Q: What surface does the antibody Fv cover on its target, a nonstructural protein from Microviridae sp.?

Target: MGVHAPSSSIKGHNMTNQMYSIYDEIIQTYNLPFTAINDADAMRMFYNASLNEDTTLHKSPTDFTLYYVAEYNSDTGSYNNITPPKQIIKLTSLNQQNQINE

Starting Fv: VH: EVQLQQSGADLVKPGASVKLSCTASGFTLTRYNTHWVKQRPEQGLEWIGRIISYDGKTKYDPKFQGKATITTDTSSNTAYLQLSSLTSEDTAVYYCASSPAVLGIPFLYWGQGTSVTVSS VL: DIQMTQSPASLSASVGETVTITCRASGNVGNNLAWYQQKQGKSPQLLVYSASNLADGVPSRFSGSGSGTQYSLKINSLQPEDFGSYYCQHYYSSPYTFGGGTKLEIK

Here is the predicted structure of the unmutated complex.
């Protein structure tokens, strides 16, 4: 399988999904993973979840950090773990960036 | 295996109350917010309300204020929906659903539904 | 409270066709939008969250898009198992209202 296929010859879905998890610093546990297109998309999801008063991100923002944990290849069905997980951003840092612009 | 098991079907009279249950296995309700959803025959989905895992606070759609009461019992890993002053408009299937409390991804796990029939 | 307006309410299509279902929110939901599939007699199942992210196990012929107040679910190359009802829902803030639903039937 090549690393690139032209659009006219692409068979099935051809995107690799990046997988992220929110780490709880207090209980030292990764939460259920979710997919995003890239780091920026994952950060947007992380921030938007923190705006919802029903989430623990909203109530305890100091406790949470976003990590990149795996890739999922939709063409092969395989996962490639990122070892160790790559820290993307702490929620408090992300909130500070966005509050200046809100 | 992760699942939400709901109580069996109920046939009840107008004016009565019913209490539906939703028991989680494979995960604990303390890390999820529990939601309840109504679906009348051949109709769409209506969000009833939810209970927050970490503080037990509830919120309801205004249409269900005074009609629905959501509670949990963490010792039995069970959530409840009580419906009061039943009328024929309450005849429906009722679903429980769980959303991870941290990320807030909606309704990742769904129960199988409980049919409530209100007949005069 | 944010209301969701979903269209069309019903849709007839053939296997192999591509269809699009739309959902309009009465206020900006910040991509806190989900799509569910409900097959006859079954519980709803999550298809898409965060407007465009496929839930685990969902075929790639499904795609979600949109931002702000306008969102769409597209199903490419319909398969027999895709017929059923579809609902959008926002989860920006309580109450987490659903769209009215779209019943997708075999033509």
């Amino acid at each position: 399988m090549g690393v690139h296929a032209p659009s006219s010859s692409i068979k099935g879905h051809n995107m690799t999904n990046q997988m992220y998890s929110i780490y709880d610093e207090i209980i030292q546990t990764y939460n259920l993973p979710f997919t995003a297109i890239n780091d920026a998309d994952a950060m947007r999801m992380f921030y938007n979840a923190s705006l919802n008063e029903d989430t623990t991100l909203h109530k305890s923002p100091t406790d949470f950090t976003l990590y990149y944990v795996a890739e999922y290849n939709s063409d092969t069905g395989s996962y490639n773990n990122i070892t160790p997980p790559k820290q993307i951003i702490k929620l408090t840092s992300l909130n500070q960036q966005n509050q200046i612009n809100e | 295996e992760v699942q939400l098991q709901q109580s069996g079907a109920d046939l009840v009279k107008p004016g009565a109350s019913v209490k539906l249950s939703c028991t989680a296995s494979g995960f604990t309700l303390t890390r999820y917010n529990t939601h309840w959803v109504k679906q009348r025959p051949e109709q769409g989905l209506e969000w009833i309300g939810r209970i927050i895992s970490y503080d037990g606070k509830t919120k309801y759609d205004p249409k269900f204020q005074g009609k629905a009461t959501i509670t949990t019992d963490t010792s039995s890993n069970t959530a409840y929906l009580q419906l009061s002053s039943l009328t024929s408009e309450d005849t429906a299937v009722y679903y429980c659903a769980s959303s991870p409390a941290v990320l807030g991804i909606p309704f990742l796990y769904w129960g199988q539904g409980t049919s409530v029939t209100v007949s005069s | 409270d944010i209301q969701m307006t979903q269209s069309p309410a019903s849709l007839s299509a053939s296997v192999g066709e591509t269809v699009t279902i739309t959902c309009r929110a009465s206020g900006n939901v910040g991509n806190n939008l989900a799509w569910y599939q409900q097959k006859q007699g079954k519980s709803p199942q999550l298809l898409v969250y965060s407007a465009s992210n496929l839930a685990d196990g969902v075929p790639s012929r499904f795609s979600g898009s949109g931002s702000g107040t306008q969102y769409s679910l597209k199903i490419n190359s319909l398969q027999p198992e895709d017929f059923g009802s579809y609902y959008c829902q926002h989860y920006y803030s309580s109450p987490y209202t659903f769209g009215g639903g779209t019943k997708l039937e075999i033509k």

A: It covers hydrophobic strand and helix residues, including Ile22, Phe34, Met45 and Leu57, and polar loop residues such as Asn31, Asn52 and Asp54. Antibody numbering is sequential along each chain. All structures and outcomes here are computed, and none is confirmed by experiment. Each mutant is made from the running best and compared with it.

Q: What does heavy G104K do, where the CDR-H3 glycine grazes target Thr55?

A: The mutant is expected to be a weaker binder and is dropped. The model cannot place it reliably, perhaps because lysine needs more room.

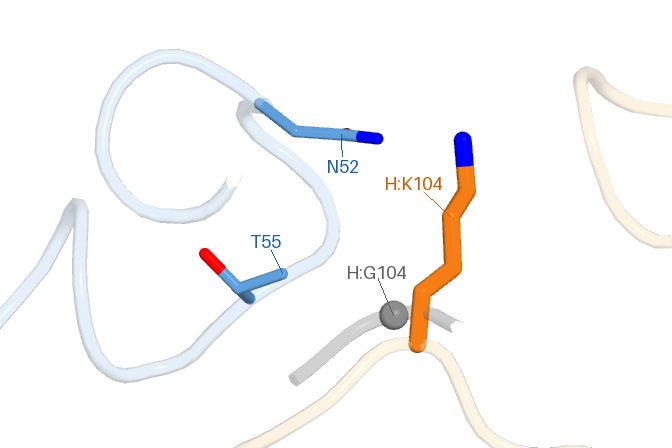
Heavy G104K is shown near Asn52 and Thr55, with the old side chain gray, the new one orange and target residues blue. Throughout, dashed lines are the polar contacts of just the one model drawn; the text counts only contacts that most of the models share.

Q: What about heavy L103K with heavy Y109L? Leu103 packs against target Ile22 and Phe34, while Tyr109 brushes target Leu32.

A: The pair is predicted to be deleterious and is discarded. Its pose is uncertain. Burying lysine's charge could be costly, though either substitution may be responsible.

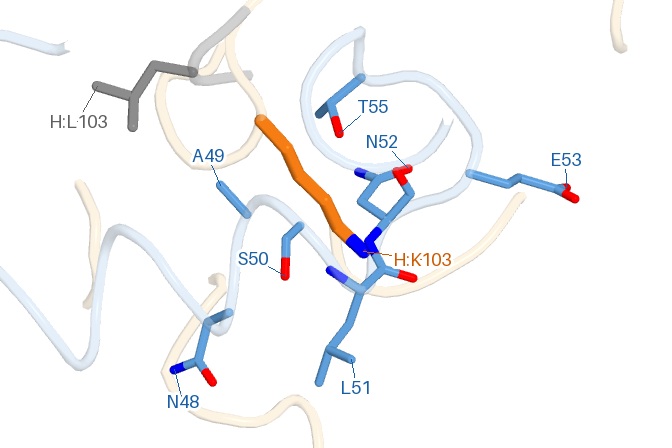
Heavy L103K, laid onto the earlier design's pose, is shown with target residues including Ala49, Asn52 and Thr55.

Q: Heavy Ile52, in CDR-H2, rests against target Asp54. How does I52V fare?

A: It is predicted to be neutral, so isoleucine stays. Valine keeps the contact, suggesting that the extra carbon adds little.

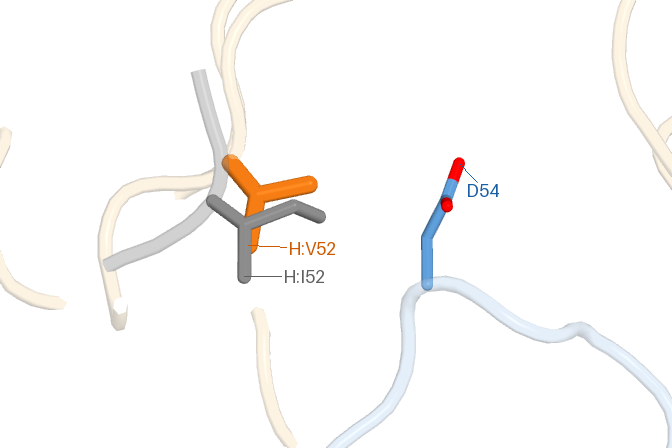
Heavy I52V is shown beside target Asp54.

Q: And heavy L103M with light S94A? The leucine meets target Ile22 and Phe34; the serine skims target Asp54.

A: The modelled interface improves, making this the running best. Met103 keeps both contacts and adds target Met45, plausibly through its longer, flexible chain. Ala94 still only skims Asp54. This mutant alone cannot apportion credit.

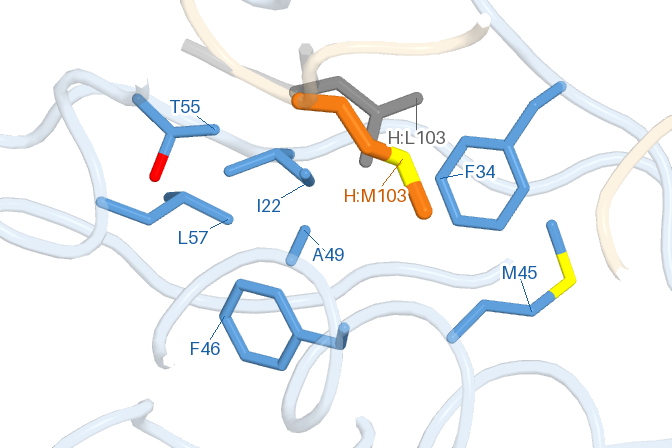
Heavy L103M is shown with target residues including Ile22, Phe34 and Met45.

Q: Light Ser50 lies against target Met45, and light Tyr96 hydrogen-bonds to target Asn52 and Asp54. What follows from S50T with Y96F?

A: The mutant is far less likely to bind, by the model, and is set aside. No dependable pose emerges. Losing tyrosine's hydroxyl may matter, but threonine's added bulk could too.

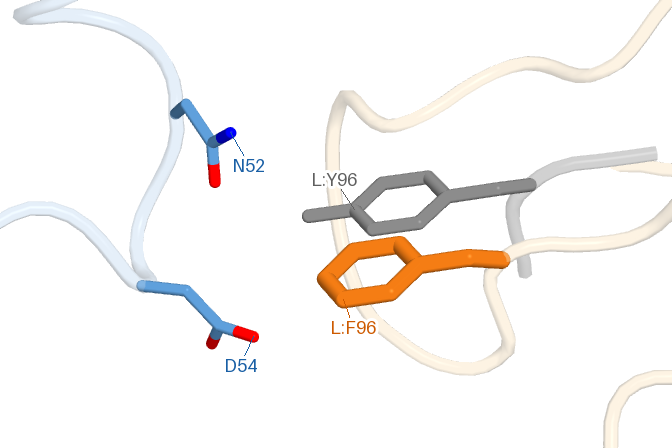
Light Y96F is shown with target Asn52 and Asp54.

Q: What of heavy G104D with light Y92L? The old residues just reach target Thr55 and Asn52, respectively.

A: The modelled interface deteriorates sharply, leaving no trustworthy pose, and neither is kept. With the lysine result, this hints that heavy position 104 dislikes bulk or charge, though Y92L clouds the inference.

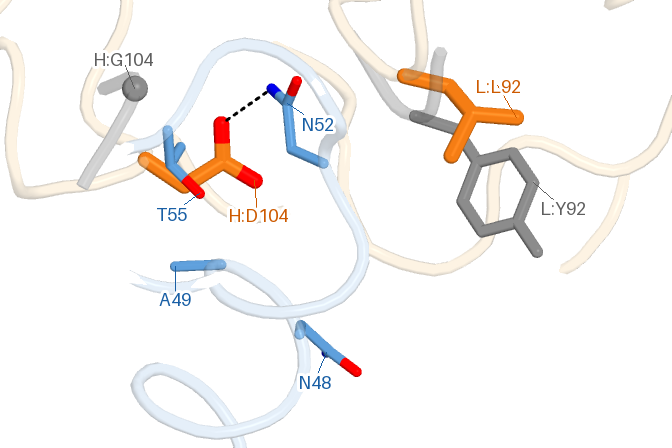
Heavy G104D and light Y92L are shown with target Asn48, Ala49, Asn52 and Thr55.

Q: Heavy Pro100, in CDR-H3, has only glancing contact with target Leu32. What does P100D do?

A: This is expected to be a much stronger binder and becomes the running best. Aspartate hydrogen-bonds to target Asn31, probably helping by giving that amide a partner proline's ring cannot supply.

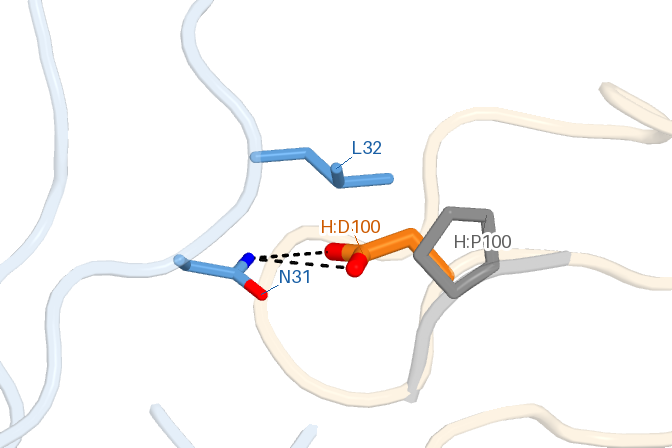
Heavy P100D is shown with target Asn31 and Leu32.

Q: How about heavy I52L with light G30F? Ile52 packs against target Asp54, and Gly30, in CDR-L1, now grazes target Asn48.

A: Together they are predicted to be beneficial, and both carry forward. Leu52 keeps its contact, while Phe30 forms a backbone hydrogen bond to Asn48 and covers target Leu51. That hydrophobic contact may outweigh heavy Asn33 losing its bond to the Asp54 backbone, but neither substitution is isolated.

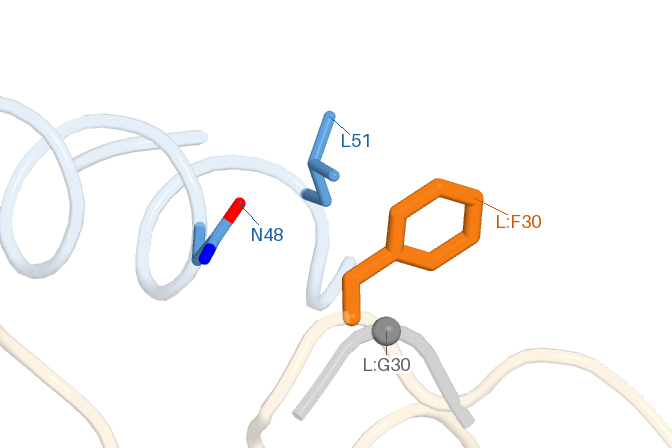
Light G30F is shown with target Asn48 and Leu51.

Q: Heavy Val102 nestles among target Ile22, Asn31, Leu57 and Phe64. Light Asn53 bonds to the target's Thr35 backbone and touches its Met45. What happens with V102Q and N53L?

A: The pair is predicted to be strongly deleterious and is dropped. Gln102 keeps valine's neighbours and bonds to Asn31; Leu53 trades its former contacts for packing against target Phe34 and Thr35. The pose shifts, heavy Asn33 regains its bond, and light Asn32 loses one to the target's Asn48 backbone. A polar group in a greasy pocket and the missing Thr35 bond are both plausible causes.

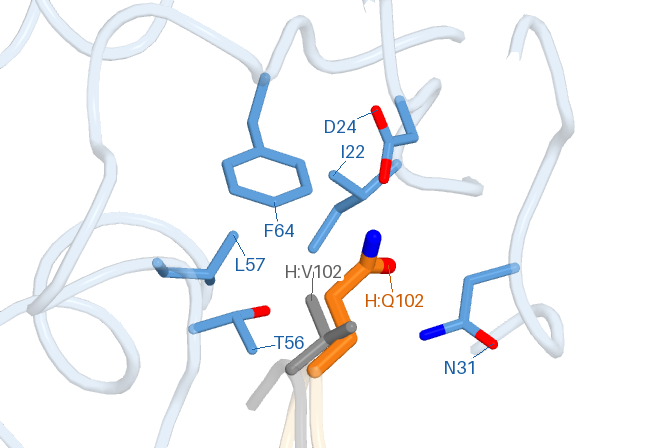
Heavy V102Q is shown with target residues including Ile22, Asn31, Leu57 and Phe64.

Q: Heavy Tyr32, in CDR-H1, leans on target Leu32. What about Y32K?

A: The modelled interface is about as good, and tyrosine stays. Lysine makes no lasting contact, so that packing seems dispensable.

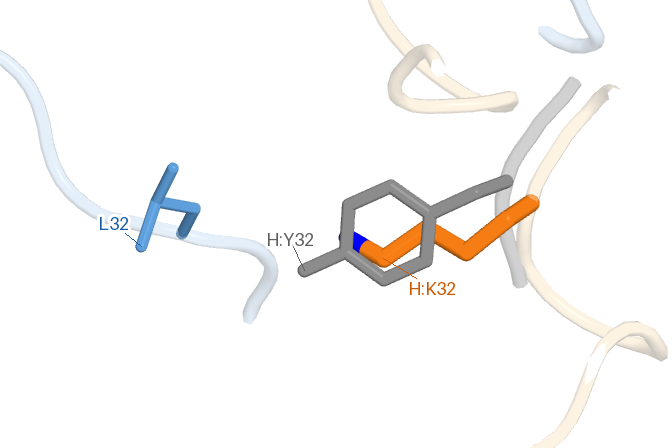
Heavy Y32K is shown near target Leu32.

Q: Heavy Met103 now touches target Ile22, Phe34, Met45 and Ala49. What does M103L do alone?

A: The reversion is expected to be a weaker binder, so methionine remains. Leucine holds only Ile22 and Phe34, although heavy Asn33 recovers its bond. This isolates methionine's advantage, probably its reach to the helix.

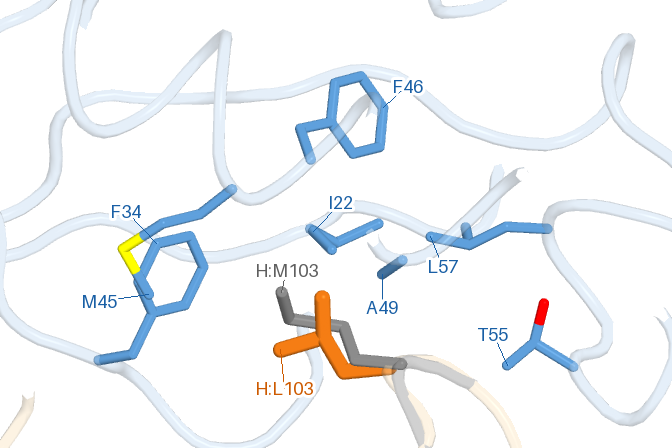
Heavy M103L is shown with target residues including Ile22, Phe34, Met45 and Ala49.

Q: Suppose heavy M103L, at that same patch, comes with light S50M, whose serine contacts target Met45?

A: The mutant is less likely to bind, by the model, and is discarded. Met50 keeps the contact and light Asn53 gains a bond to target Thr35, but Leu103 again misses the helix and heavy Val102 leaves target Ile22. The reversion could explain the result by itself.

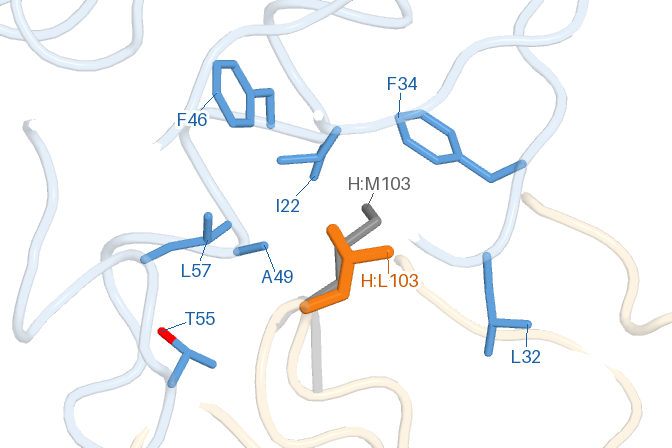
Heavy M103L is shown with target residues including Ile22, Leu32 and Phe34.

Q: And heavy L108T with light L54I? Leu108 brushes target Leu32; Leu54 has no consistent target contact.

A: The pair is predicted to be neutral and is not kept. Neither new residue engages the target steadily, so both positions appear peripheral.

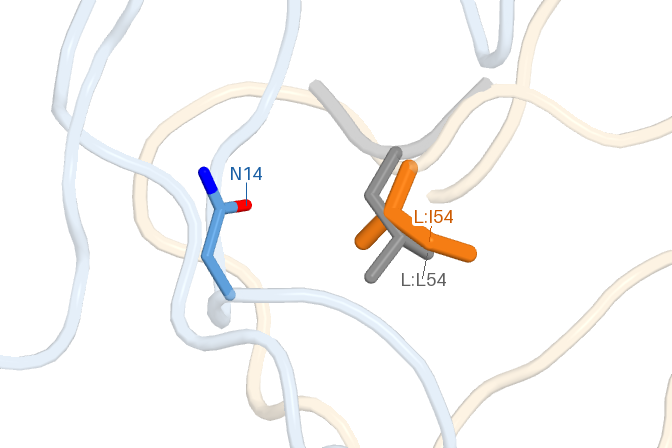
Light L54I is shown with target Asn14.

Q: Heavy Pro106 makes no stable target contact, while light Tyr49, in the framework, packs against target Met45. What do P106G and Y49R do?

A: This mutant is more likely to bind, by the model, and becomes the running best. Gly106 stays clear of the target, Arg49 just reaches target Phe34, and heavy Asn33 regains its bond to the target's Asp54 backbone. The new side-chain contacts do not explain the gain; a freer CDR-H3 is one possibility.

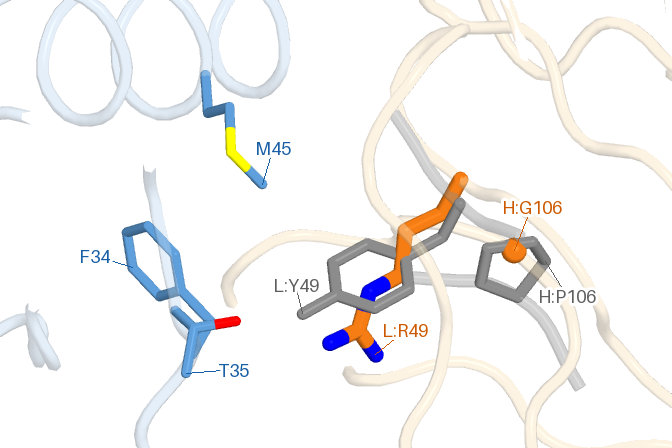
Light Y49R and heavy P106G are shown with target Phe34, Thr35 and Met45.

Q: Heavy Leu52 rests on target Asp54, and heavy Ala101 bonds backbone to backbone with target Thr56. What comes of L52Y with A101H?

A: It is expected to be a much weaker binder and is dropped. His101 keeps the bond and packs against Thr56, but Tyr52 loses contact. Heavy Lys59 gains a salt bridge to Asp54, and light Tyr96 packs there too. However, heavy Asn33 and Asp100 lose their hydrogen bonds, and heavy Tyr54 leaves target Lys59. Either larger side chain may be disturbing its neighbours.

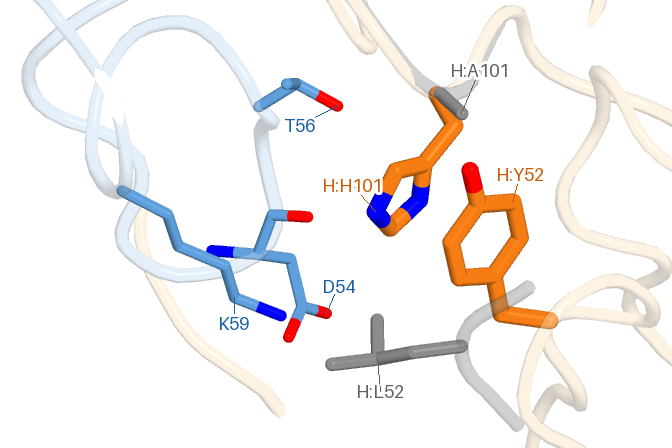
Heavy A101H and L52Y are shown with target Asp54, Thr56 and Lys59.

Q: What about heavy M103L with light Y96L? Met103 currently meets target Ile22, Phe34 and Ala49; Tyr96 bonds to target Asn52 and Asp54.

A: The modelled interface deteriorates, so neither is adopted. Leu103 loses Ala49, and Leu96, lacking a hydroxyl, merely grazes Asp54. Both losses may contribute, though M103L is already unfavorable alone.

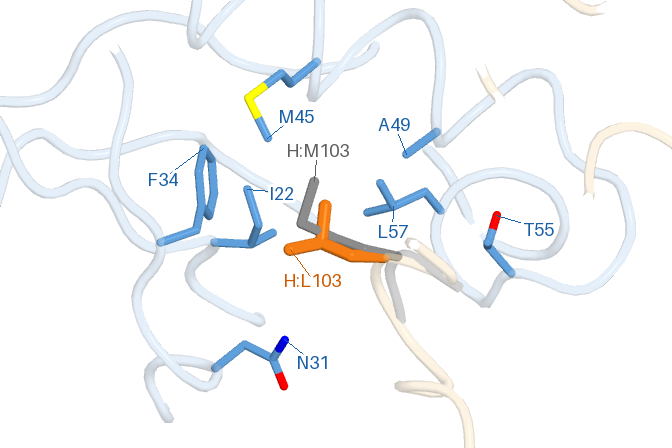
Heavy M103L is shown with target residues including Ile22, Phe34 and Ala49.

Q: Light Asn53, in CDR-L2, still bonds to the target's Thr35 backbone and touches its Met45. How does N53Y fare?

A: It is predicted to be deleterious, and asparagine stays. Tyrosine packs against both residues and bonds to target Asp41, while heavy Arg31 gains a bond to target Asn31. Yet the Thr35 backbone bond disappears and light Ser50 leaves Met45. As with leucine here, extra packing seems a poor replacement for that bond.

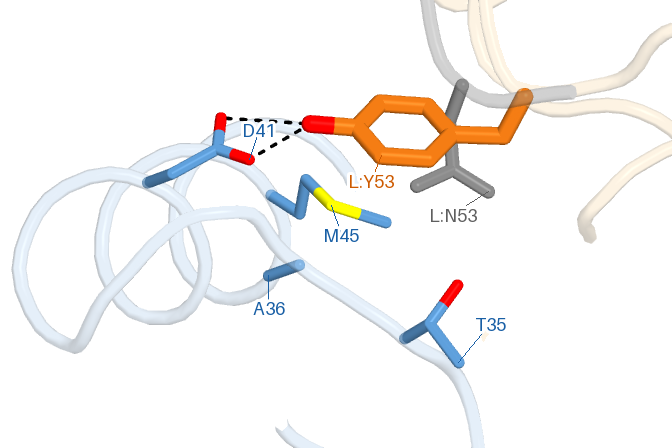
Light N53Y is shown with target Thr35, Ala36, Asp41 and Met45.

Q: Which design is best overall?

A: It carries heavy I52L, P100D, L103M and P106G, plus light G30F, Y49R and S94A. It is expected to be a much stronger binder than the start, and its predicted interface is confident.

Final Fv: VH: EVQLQQSGADLVKPGASVKLSCTASGFTLTRYNTHWVKQRPEQGLEWIGRILSYDGKTKYDPKFQGKATITTDTSSNTAYLQLSSLTSEDTAVYYCASSDAVMGIGFLYWGQGTSVTVSS VL: DIQMTQSPASLSASVGETVTITCRASGNVFNNLAWYQQKQGKSPQLLVRSASNLADGVPSRFSGSGSGTQYSLKINSLQPEDFGSYYCQHYYSAPYTFGGGTKLEIK

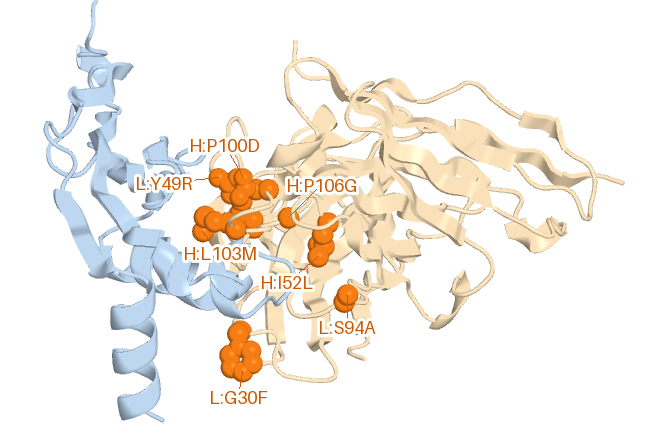
The final complex has the target pale blue, the binder pale orange, and side chains differing from the start as orange spheres.

Q: What does this target want from a binder?

A: The predictions favor a hydrophobic CDR-H3 tip, with heavy Val102 against target Ile22, Leu57 and Phe64, and flexible heavy Met103 spanning target Ile22, Phe34 and Ala49. Around it they favor hydrogen-bonding side chains: heavy Asp100 for target Asn31, light Asn53 for the target's Thr35 backbone, and light Tyr96 for target Asn52 and Asp54. Heavy Arg50 supplies a salt bridge to Asp54, and aromatic light Phe30 covers target Leu51.

They disfavor charged replacements for heavy Gly104, leucine at heavy 103 and tyrosine at light 53. On evidence from paired substitutions only, they also argue against polar side chains at heavy 102 and 103, rings at heavy 52 and 101, and removing the hydroxyl of light Tyr96.